User: The target is a DUF2294 family protein from an Actinomycetota bacterium: MPTDQVHLRGGELNAALASAVVGIYRTHLGRGPSSACTLHNDDVVTVVMREVMTNAERSLAISGSGPDVSNMRRLFQDTMETDFRVAVERLTDRKVVAFISGNSVNPDVAVETFILDAAL

The starting nanobody, numbered sequentially along its chain: EVQLQASGGGFVQPGGSLRLSCAASGAIGRIYMTGWFRQAPGKEREFVSAIFPAGPNGHYYADSVKGRFTISRDNSKNTVYLQMNSLRAEDTATYYCAWNIIDDDGDDYLYWGQGTQVTVSS

Structure prediction before any mutation:
């Protein structure tokens, strides 16, 4: 039986993108966020994740080391870039031309934003 | 369950050195962070140093101890160390180790040792 790659759209694409990003987090860090959602419009895809920090990171943030936590999490995101690009390009059938990560320690939120070479 | 045993504290004169150890036992899962905090009487617990995973990796230090303290970990012994050099009176505190462990389900747990006293005085 032949296997074809399904071109997803709308909500199904959003769910697949969120699942892929969460899975990459779990592979690299051993855990993922409590929740994730994907937004896309034109050539922009953003995956928003909530409750990504560990108890140790929360303790560091409370102790005044929030900037260190943010810096460390940005470095983690950088190490995941290749896996993110592969997954997003496969699911969108587009090329990723820019990758932008962001973190907030209070509230506990992370974002992965991808700019594509063409609108979805 | 993980249990932590901190040791190596003591009395030392200013300028001296001490090496703290924190051995972990029990069902140790994926280690996310190992580190040291300290608390002086009448003060809040403060961050001293931590090691995060090798991926982004980093040995992190509070500004007050940079250049004087070195954190290290021996994975074969499940032990984290804090080498404290050029000790000052203001380093006097109870030092606590902390380990952040991630289980197979992706839940994380922060374990604390009982602490070891470091006293720096003439």
């Amino acid at each position: 039986m032949p296997t074809d790659q399904v071109h997803l759209r709308g909500g199904e694409l959003n769910a697949a993108l969120a699942s892929a990003v969460v899975g990459i987090y779990r592979t690299h860090l051993g855990r993922g966020p409590s929740s994730a959602c994907t937004l896309h419009n034109d050539d922009v895809v953003t995956v928003v994740m909530r409750e990504v920090m560990t108890n140790a990171e929360r303790s560091l943030a409370i102790s005044g080391s929030g900037p260190d936590v943010s810096n460390m999490r940005r470095l983690f995101q950088d190490t995941m870039e290749t896996d993110f690009r592969v997954a997003v390009e496969r699911l969108t059938d587009r090329k990723v031309v820019a990758f932008i990560s962001g973190n907030s320690v209070n509230p506990d939120v992370a974002v992965e934003t991808f700019i594509l070479d063409a609108a979805l | 369950e993980v249990q932590l045993q901190a040791s190596g504290g003591g009395f030392v004169q200013p300028g001296g050195s001490l090496r703290l150890s924190c051995a972990a036992s029990g069902a140790i899962g994926r280690i996310y962070m190992t580190g040291w905090f300290r608390q002086a009487p009448g003060k809040e617990r403060e961050f001293v140093s931590a090691i995060f995973p090798a991926g982004p990796n980093g040995h992190y230090y509070a500004d007050s101890v940079k250049g004087r303290f070195t954190i290290s970990r021996d994975n074969s012994k499940n032990t984290v160390y804090l080498q404290m050099n050029s000790l000052r009176a203001e380093d006097t505190a109870t030092y606590y180790c902390a380990w952040n462990i991630i289980d197979d389900d992706g839940d994380d747990y922060l374990y604390w040792g009982q602490g070891t006293q470091v006293t720096v005085s003439s």

Advisor: Every structure and binding effect here is computed from models of the complex, not measured.

User: What happens in the first trial, N100R in CDR3?

Advisor: It is predicted to be strongly deleterious. The binder's Asn100 hydrogen-bonds to the target's Thr54 and to the backbone of Ala56, against which it also rests. With arginine, no reliable pose emerges. A long, charged side chain probably fits poorly where a short amide meets the start of a helix. The starting design remains the baseline.

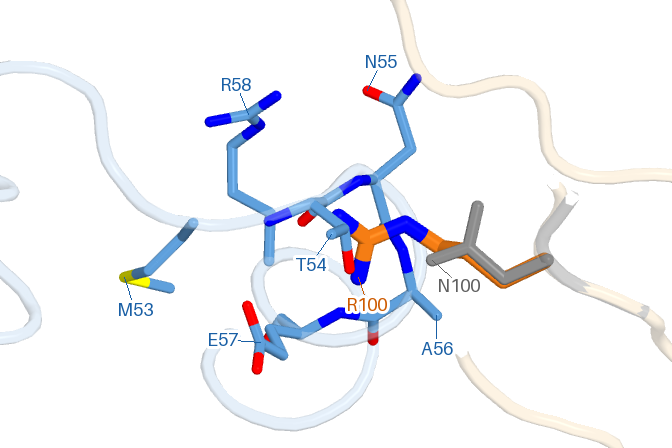
N100R, laid onto the earlier pose near target Thr54, Asn55 and Ala56, with the old side chain gray, the new one orange and target residues blue. Only one of the repeated predictions is pictured each time, with dashes for its possible hydrogen bonds; the text follows the consensus of the predictions, so the two can differ.

User: What about I31V+G58P, in CDR1 and CDR2?

Advisor: Computed binding goes up, and the pair becomes the baseline. Neither position touches the target consistently, before or after, and the binder's Pro53 loses its contact with target Phe76, so the contacts don't explain the gain. Proline may stiffen CDR2, but neither change can be credited alone.

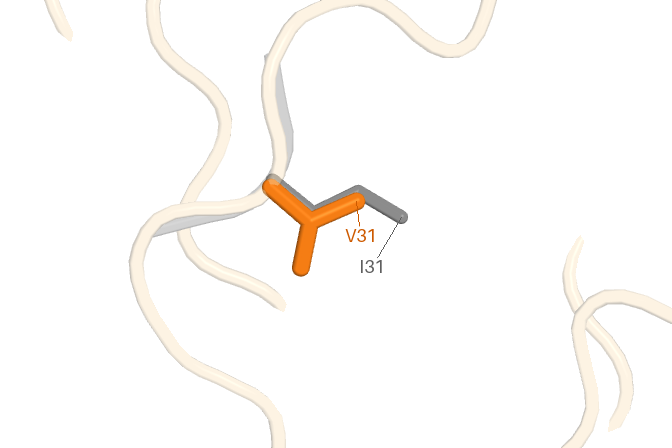
I31V, with no target residue near enough to draw.

User: And Y32L+F52H, in the same two loops?

Advisor: The modelled interface deteriorates sharply, and both changes are dropped. The binder's Tyr32 lies against target Leu29, Thr54, Glu57 and Phe76 and hydrogen-bonds to Glu57, while its Phe52 covers Leu60, Met72 and Phe76. Afterwards the pose shifts, leucine reaches only Gly30 and histidine only Phe76. Binder Arg30, Met33 and Pro56 also lose packing. Leucine lacks the hydroxyl and histidine is more polar than phenylalanine, so either could be responsible.

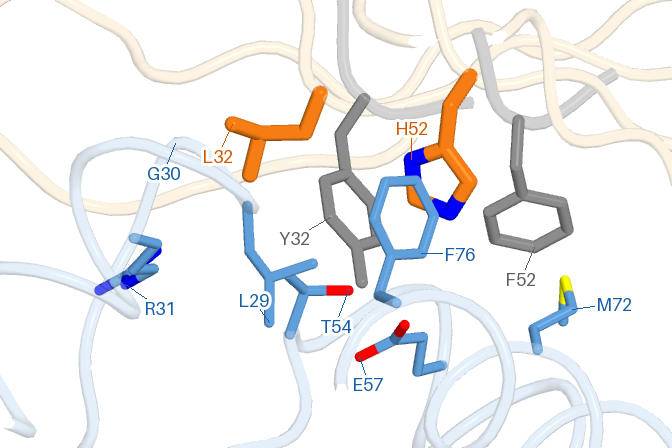
Y32L+F52H among target Leu29, Gly30, Glu57, Met72 and Phe76.

User: How does A54K in CDR2 fare?

Advisor: It is predicted to be neutral, so the baseline stands. The binder's Ala54 sits against target Phe76, whereas lysine only grazes that ring. The flexible, charged chain seems to be accommodated without finding a useful partner.

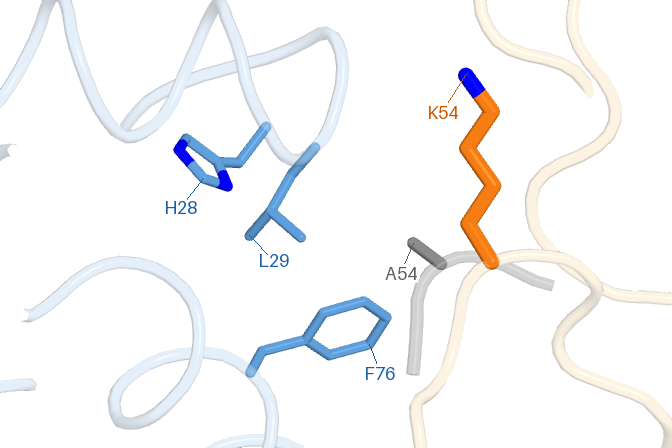
A54K near target His28, Leu29 and Phe76.

User: What does L110S do in CDR3?

Advisor: It scores far below the baseline, and leucine stays. The binder's Leu110 rests on target Asn55 and Ala56, but serine hardly reaches Ala56. Binder Asn100 also loses its hydrogen bond to the Ala56 backbone, and Asp108 loses one to Asn55. A small polar residue probably leaves this end of the helix poorly covered.

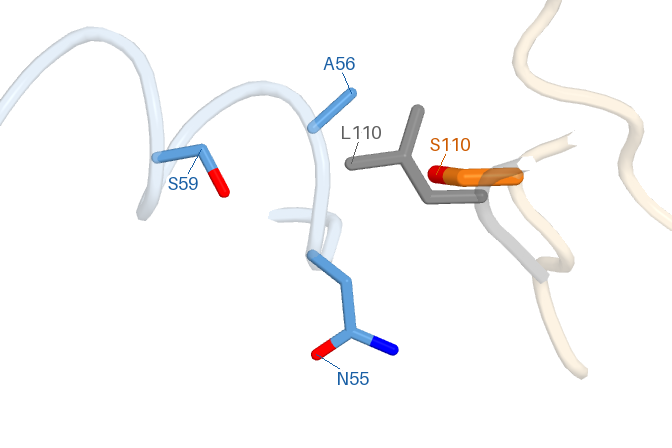
L110S beside target Asn55, Ala56 and Ser59.

User: What comes of Y32T+F52V?

Advisor: Computed binding falls steeply, and the pair is set aside. No dependable pose is found to replace the binder's Tyr32 bond to target Glu57 or its rings' packing around Phe76. Short, branched side chains presumably cannot span the same surface. Since the two positions again change together, their separate importance is unresolved.

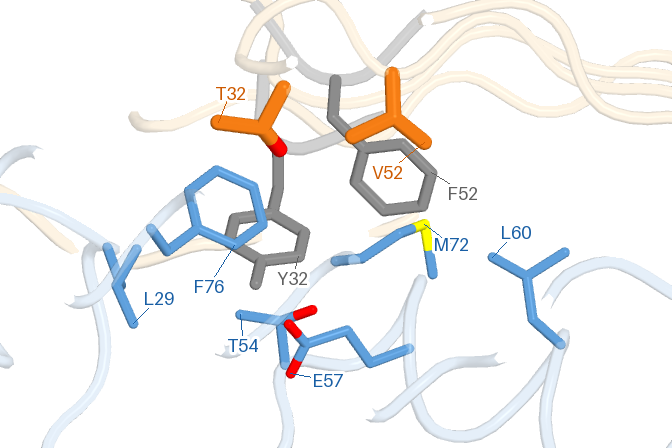
Y32T+F52V among target Leu29, Glu57, Leu60, Met72 and Phe76.

User: And A54Q?

Advisor: It ranks about level with the baseline, which keeps alanine. Like lysine, glutamine trades the methyl group's packing on target Phe76 for a glancing touch. Long polar side chains appear to be tolerated here, with or without a charge.

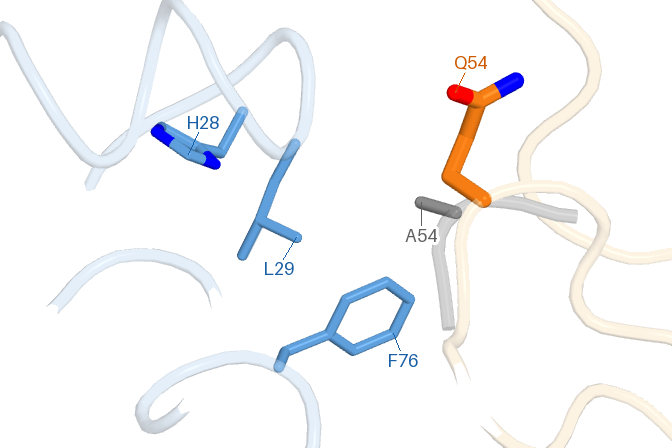
A54Q near target His28, Leu29 and Phe76.

User: What about the neighboring change, G55L?

Advisor: The modelled interface improves, and Leu55 joins the baseline. The binder's Gly55 only brushes target Phe76, while leucine settles against both Leu75 and Phe76, although binder Pro56 gives up its own contact with Leu75. The likely benefit is that a nonpolar side chain now covers a hydrophobic helix face that glycine leaves largely open.

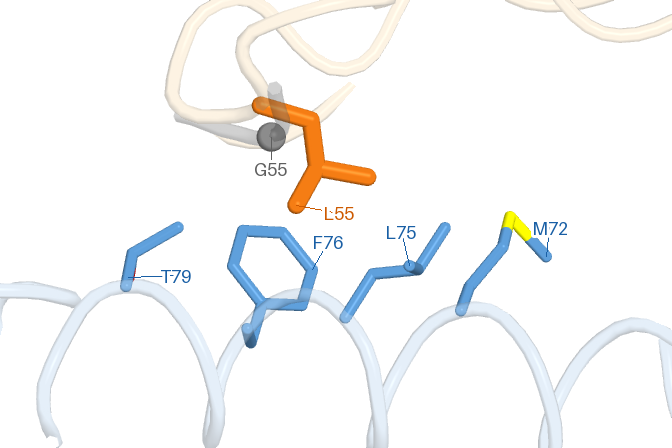
G55L beside target Met72, Leu75, Phe76 and Thr79.

User: How does G106F in CDR3 compare?

Advisor: It ranks worse, so glycine is kept. The binder's Gly106 hydrogen-bonds through its backbone to target Arg31. Phenylalanine lies against Arg26 and Arg31, and binder Asp108 gains packing on Arg31, but the backbone bond disappears. Glycine may allow a loop shape that the extra packing cannot make up for.

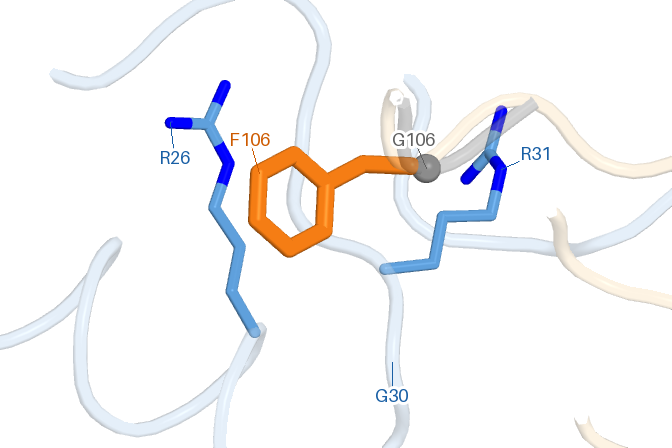
G106F near target Arg26, Gly30 and Arg31.

User: What is the effect of D108K, in the same loop?

Advisor: It is predicted to be highly deleterious and is discarded. The binder's Asp108 forms a salt bridge with target Arg31, nestles against Thr54 and Asn55, and hydrogen-bonds to both the backbone and side chain of Asn55. The lysine variant yields no trustworthy pose. Reversing the charge would put a positive group near Arg31 and remove the carboxylate that accepts hydrogen bonds, a plausible cause.

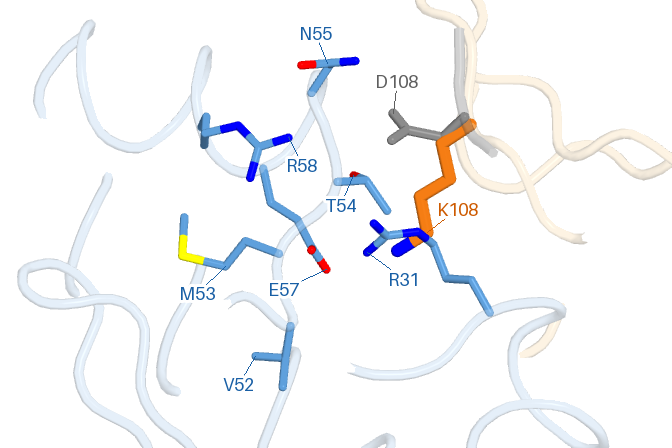
D108K, laid onto the earlier pose near target Arg31, Thr54 and Asn55.

User: And L55I+L110I?

Advisor: Computed binding goes down, and both leucines stay. The binder's Ile55 keeps target Leu75 and Phe76 and adds Met72, and its Ile110 still meets Asn55 and Ala56. Binder Asn100 loses its bond to the Ala56 backbone, but the contacts otherwise offer little explanation. Branching closer to the backbone may fit less well at either position.

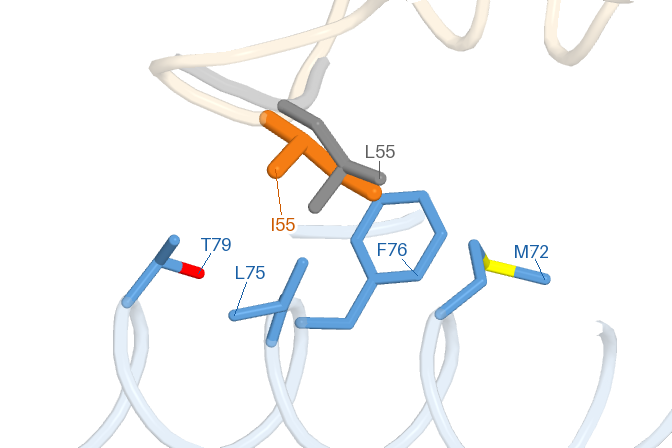
L55I beside target Met72, Leu75, Phe76 and Thr79.

User: What happens with I102W+D108T in CDR3?

Advisor: The pair ranks much worse and is not carried forward. In the baseline, binder Ile102 lies on target Gly30 and Arg31, while Asp108 links Arg31 and Asn55. The variant cannot be placed with confidence. Tryptophan may crowd the target loop, and threonine cannot form the salt bridge, but this trial does not separate the two.

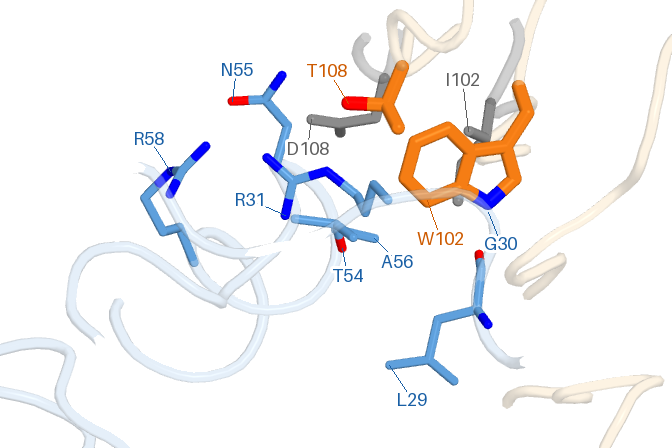
I102W+D108T, laid onto the earlier pose near target Gly30, Arg31, Thr54 and Asn55.

User: How about L110Y?

Advisor: It is predicted to be beneficial and enters the baseline. Tyrosine rests on target Asn55 and Ala56, as leucine does. The gains lie elsewhere: the binder's framework Phe47 now meets target Gly66 and Pro67 and forms a backbone hydrogen bond to Ser65. The larger ring may adjust how the nanobody sits. Binder Asn100 loses its bond to the Ala56 backbone here too, so that loss alone is unlikely to explain the serine and isoleucine results.

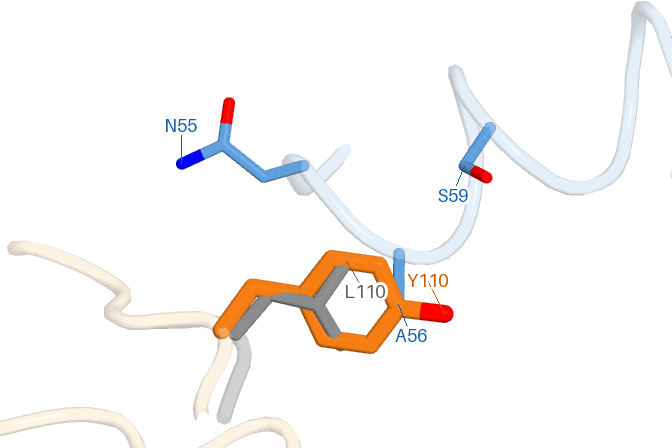
L110Y beside target Asn55, Ala56 and Ser59.

User: What does A54N do?

Advisor: It scores well below the baseline, a large drop, so alanine remains. Asparagine still lies against target Phe76, and binder Tyr110 gains Ser59, but binder Phe47 loses its contacts with Ser65, Gly66 and Pro67. Polarity alone is a poor explanation, since lysine and glutamine are predicted to be neutral, albeit on an earlier baseline. The shorter amide may disturb how CDR2 sits, though the local contacts don't show why.

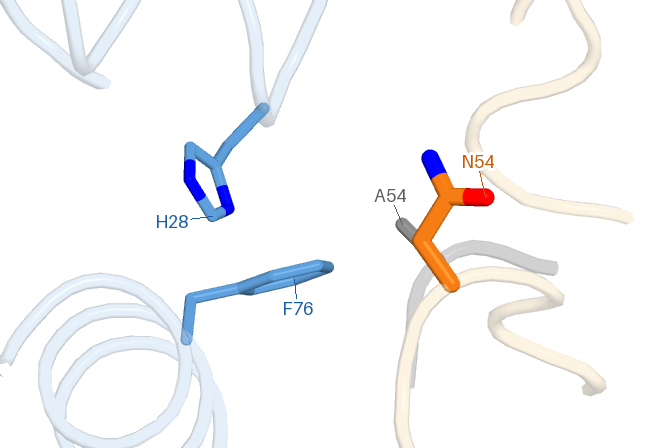
A54N near target His28 and Phe76.

User: And G106H?

Advisor: The modelled interface deteriorates greatly, and glycine stays. Histidine touches target Arg26, Gly30 and Arg31 and hydrogen-bonds to the Gly30 backbone, but the binder's backbone bond to Arg31 is gone. Farther away, binder Tyr32 loses Leu29, Met33 loses Ala56, and Phe47 loses its bond to Ser65. As with phenylalanine, a ring here seems to gain local contacts at the expense of the loop's fit.

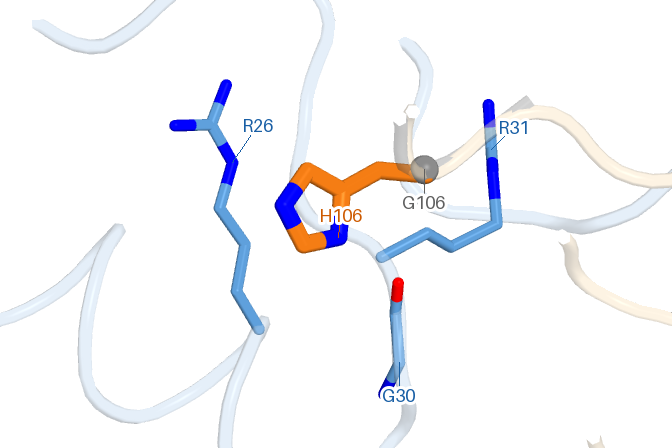
G106H near target Arg26, Gly30 and Arg31.

User: Which design comes out best overall?

Advisor: The one carrying I31V+G55L+G58P+L110Y, which ranks far better than the start and has a confidently predicted interface: EVQLQASGGGFVQPGGSLRLSCAASGAIGRVYMTGWFRQAPGKEREFVSAIFPALPNPHYYADSVKGRFTISRDNSKNTVYLQMNSLRAEDTATYYCAWNIIDDDGDDYYYWGQGTQVTVSS

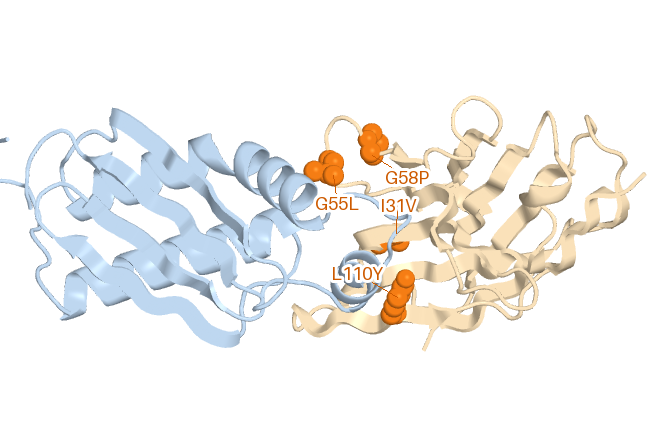
The whole final complex, with the target pale blue, the binder pale orange and side chains that differ from the start as orange spheres.

User: What does this target want from a binder?

Advisor: The predictions favor nonpolar cover for the target's helical Met72, Leu75 and Phe76, supplied by binder Phe52 and Leu55, with Ala54 alongside. Binder Tyr32 joins this patch and hydrogen-bonds to target Glu57 and Arg73. Framework Phe37, Phe47 and Tyr60 extend the contact over target Leu60 and Pro67, and binder Arg30 bonds to the backbone of Thr27 and His28, though none of those binder positions is varied.

Around target Arg31, Thr54, Asn55 and Ala56, the models prefer a short amide at binder position 100, a negative charge at 108, glycine at 106 and a large side chain at 110, where tyrosine does best. Binder Ile102 covers the adjoining loop. Val31 and Pro58 help as a pair, without steady target contacts.

The predictions argue against positive charges at binder positions 100 and 108, rings at 106, serine at 110 and asparagine at 54. They also disfavor replacing the aromatics at 32 and 52 together, pairing isoleucines at 55 and 110, and combining Trp102 with Thr108.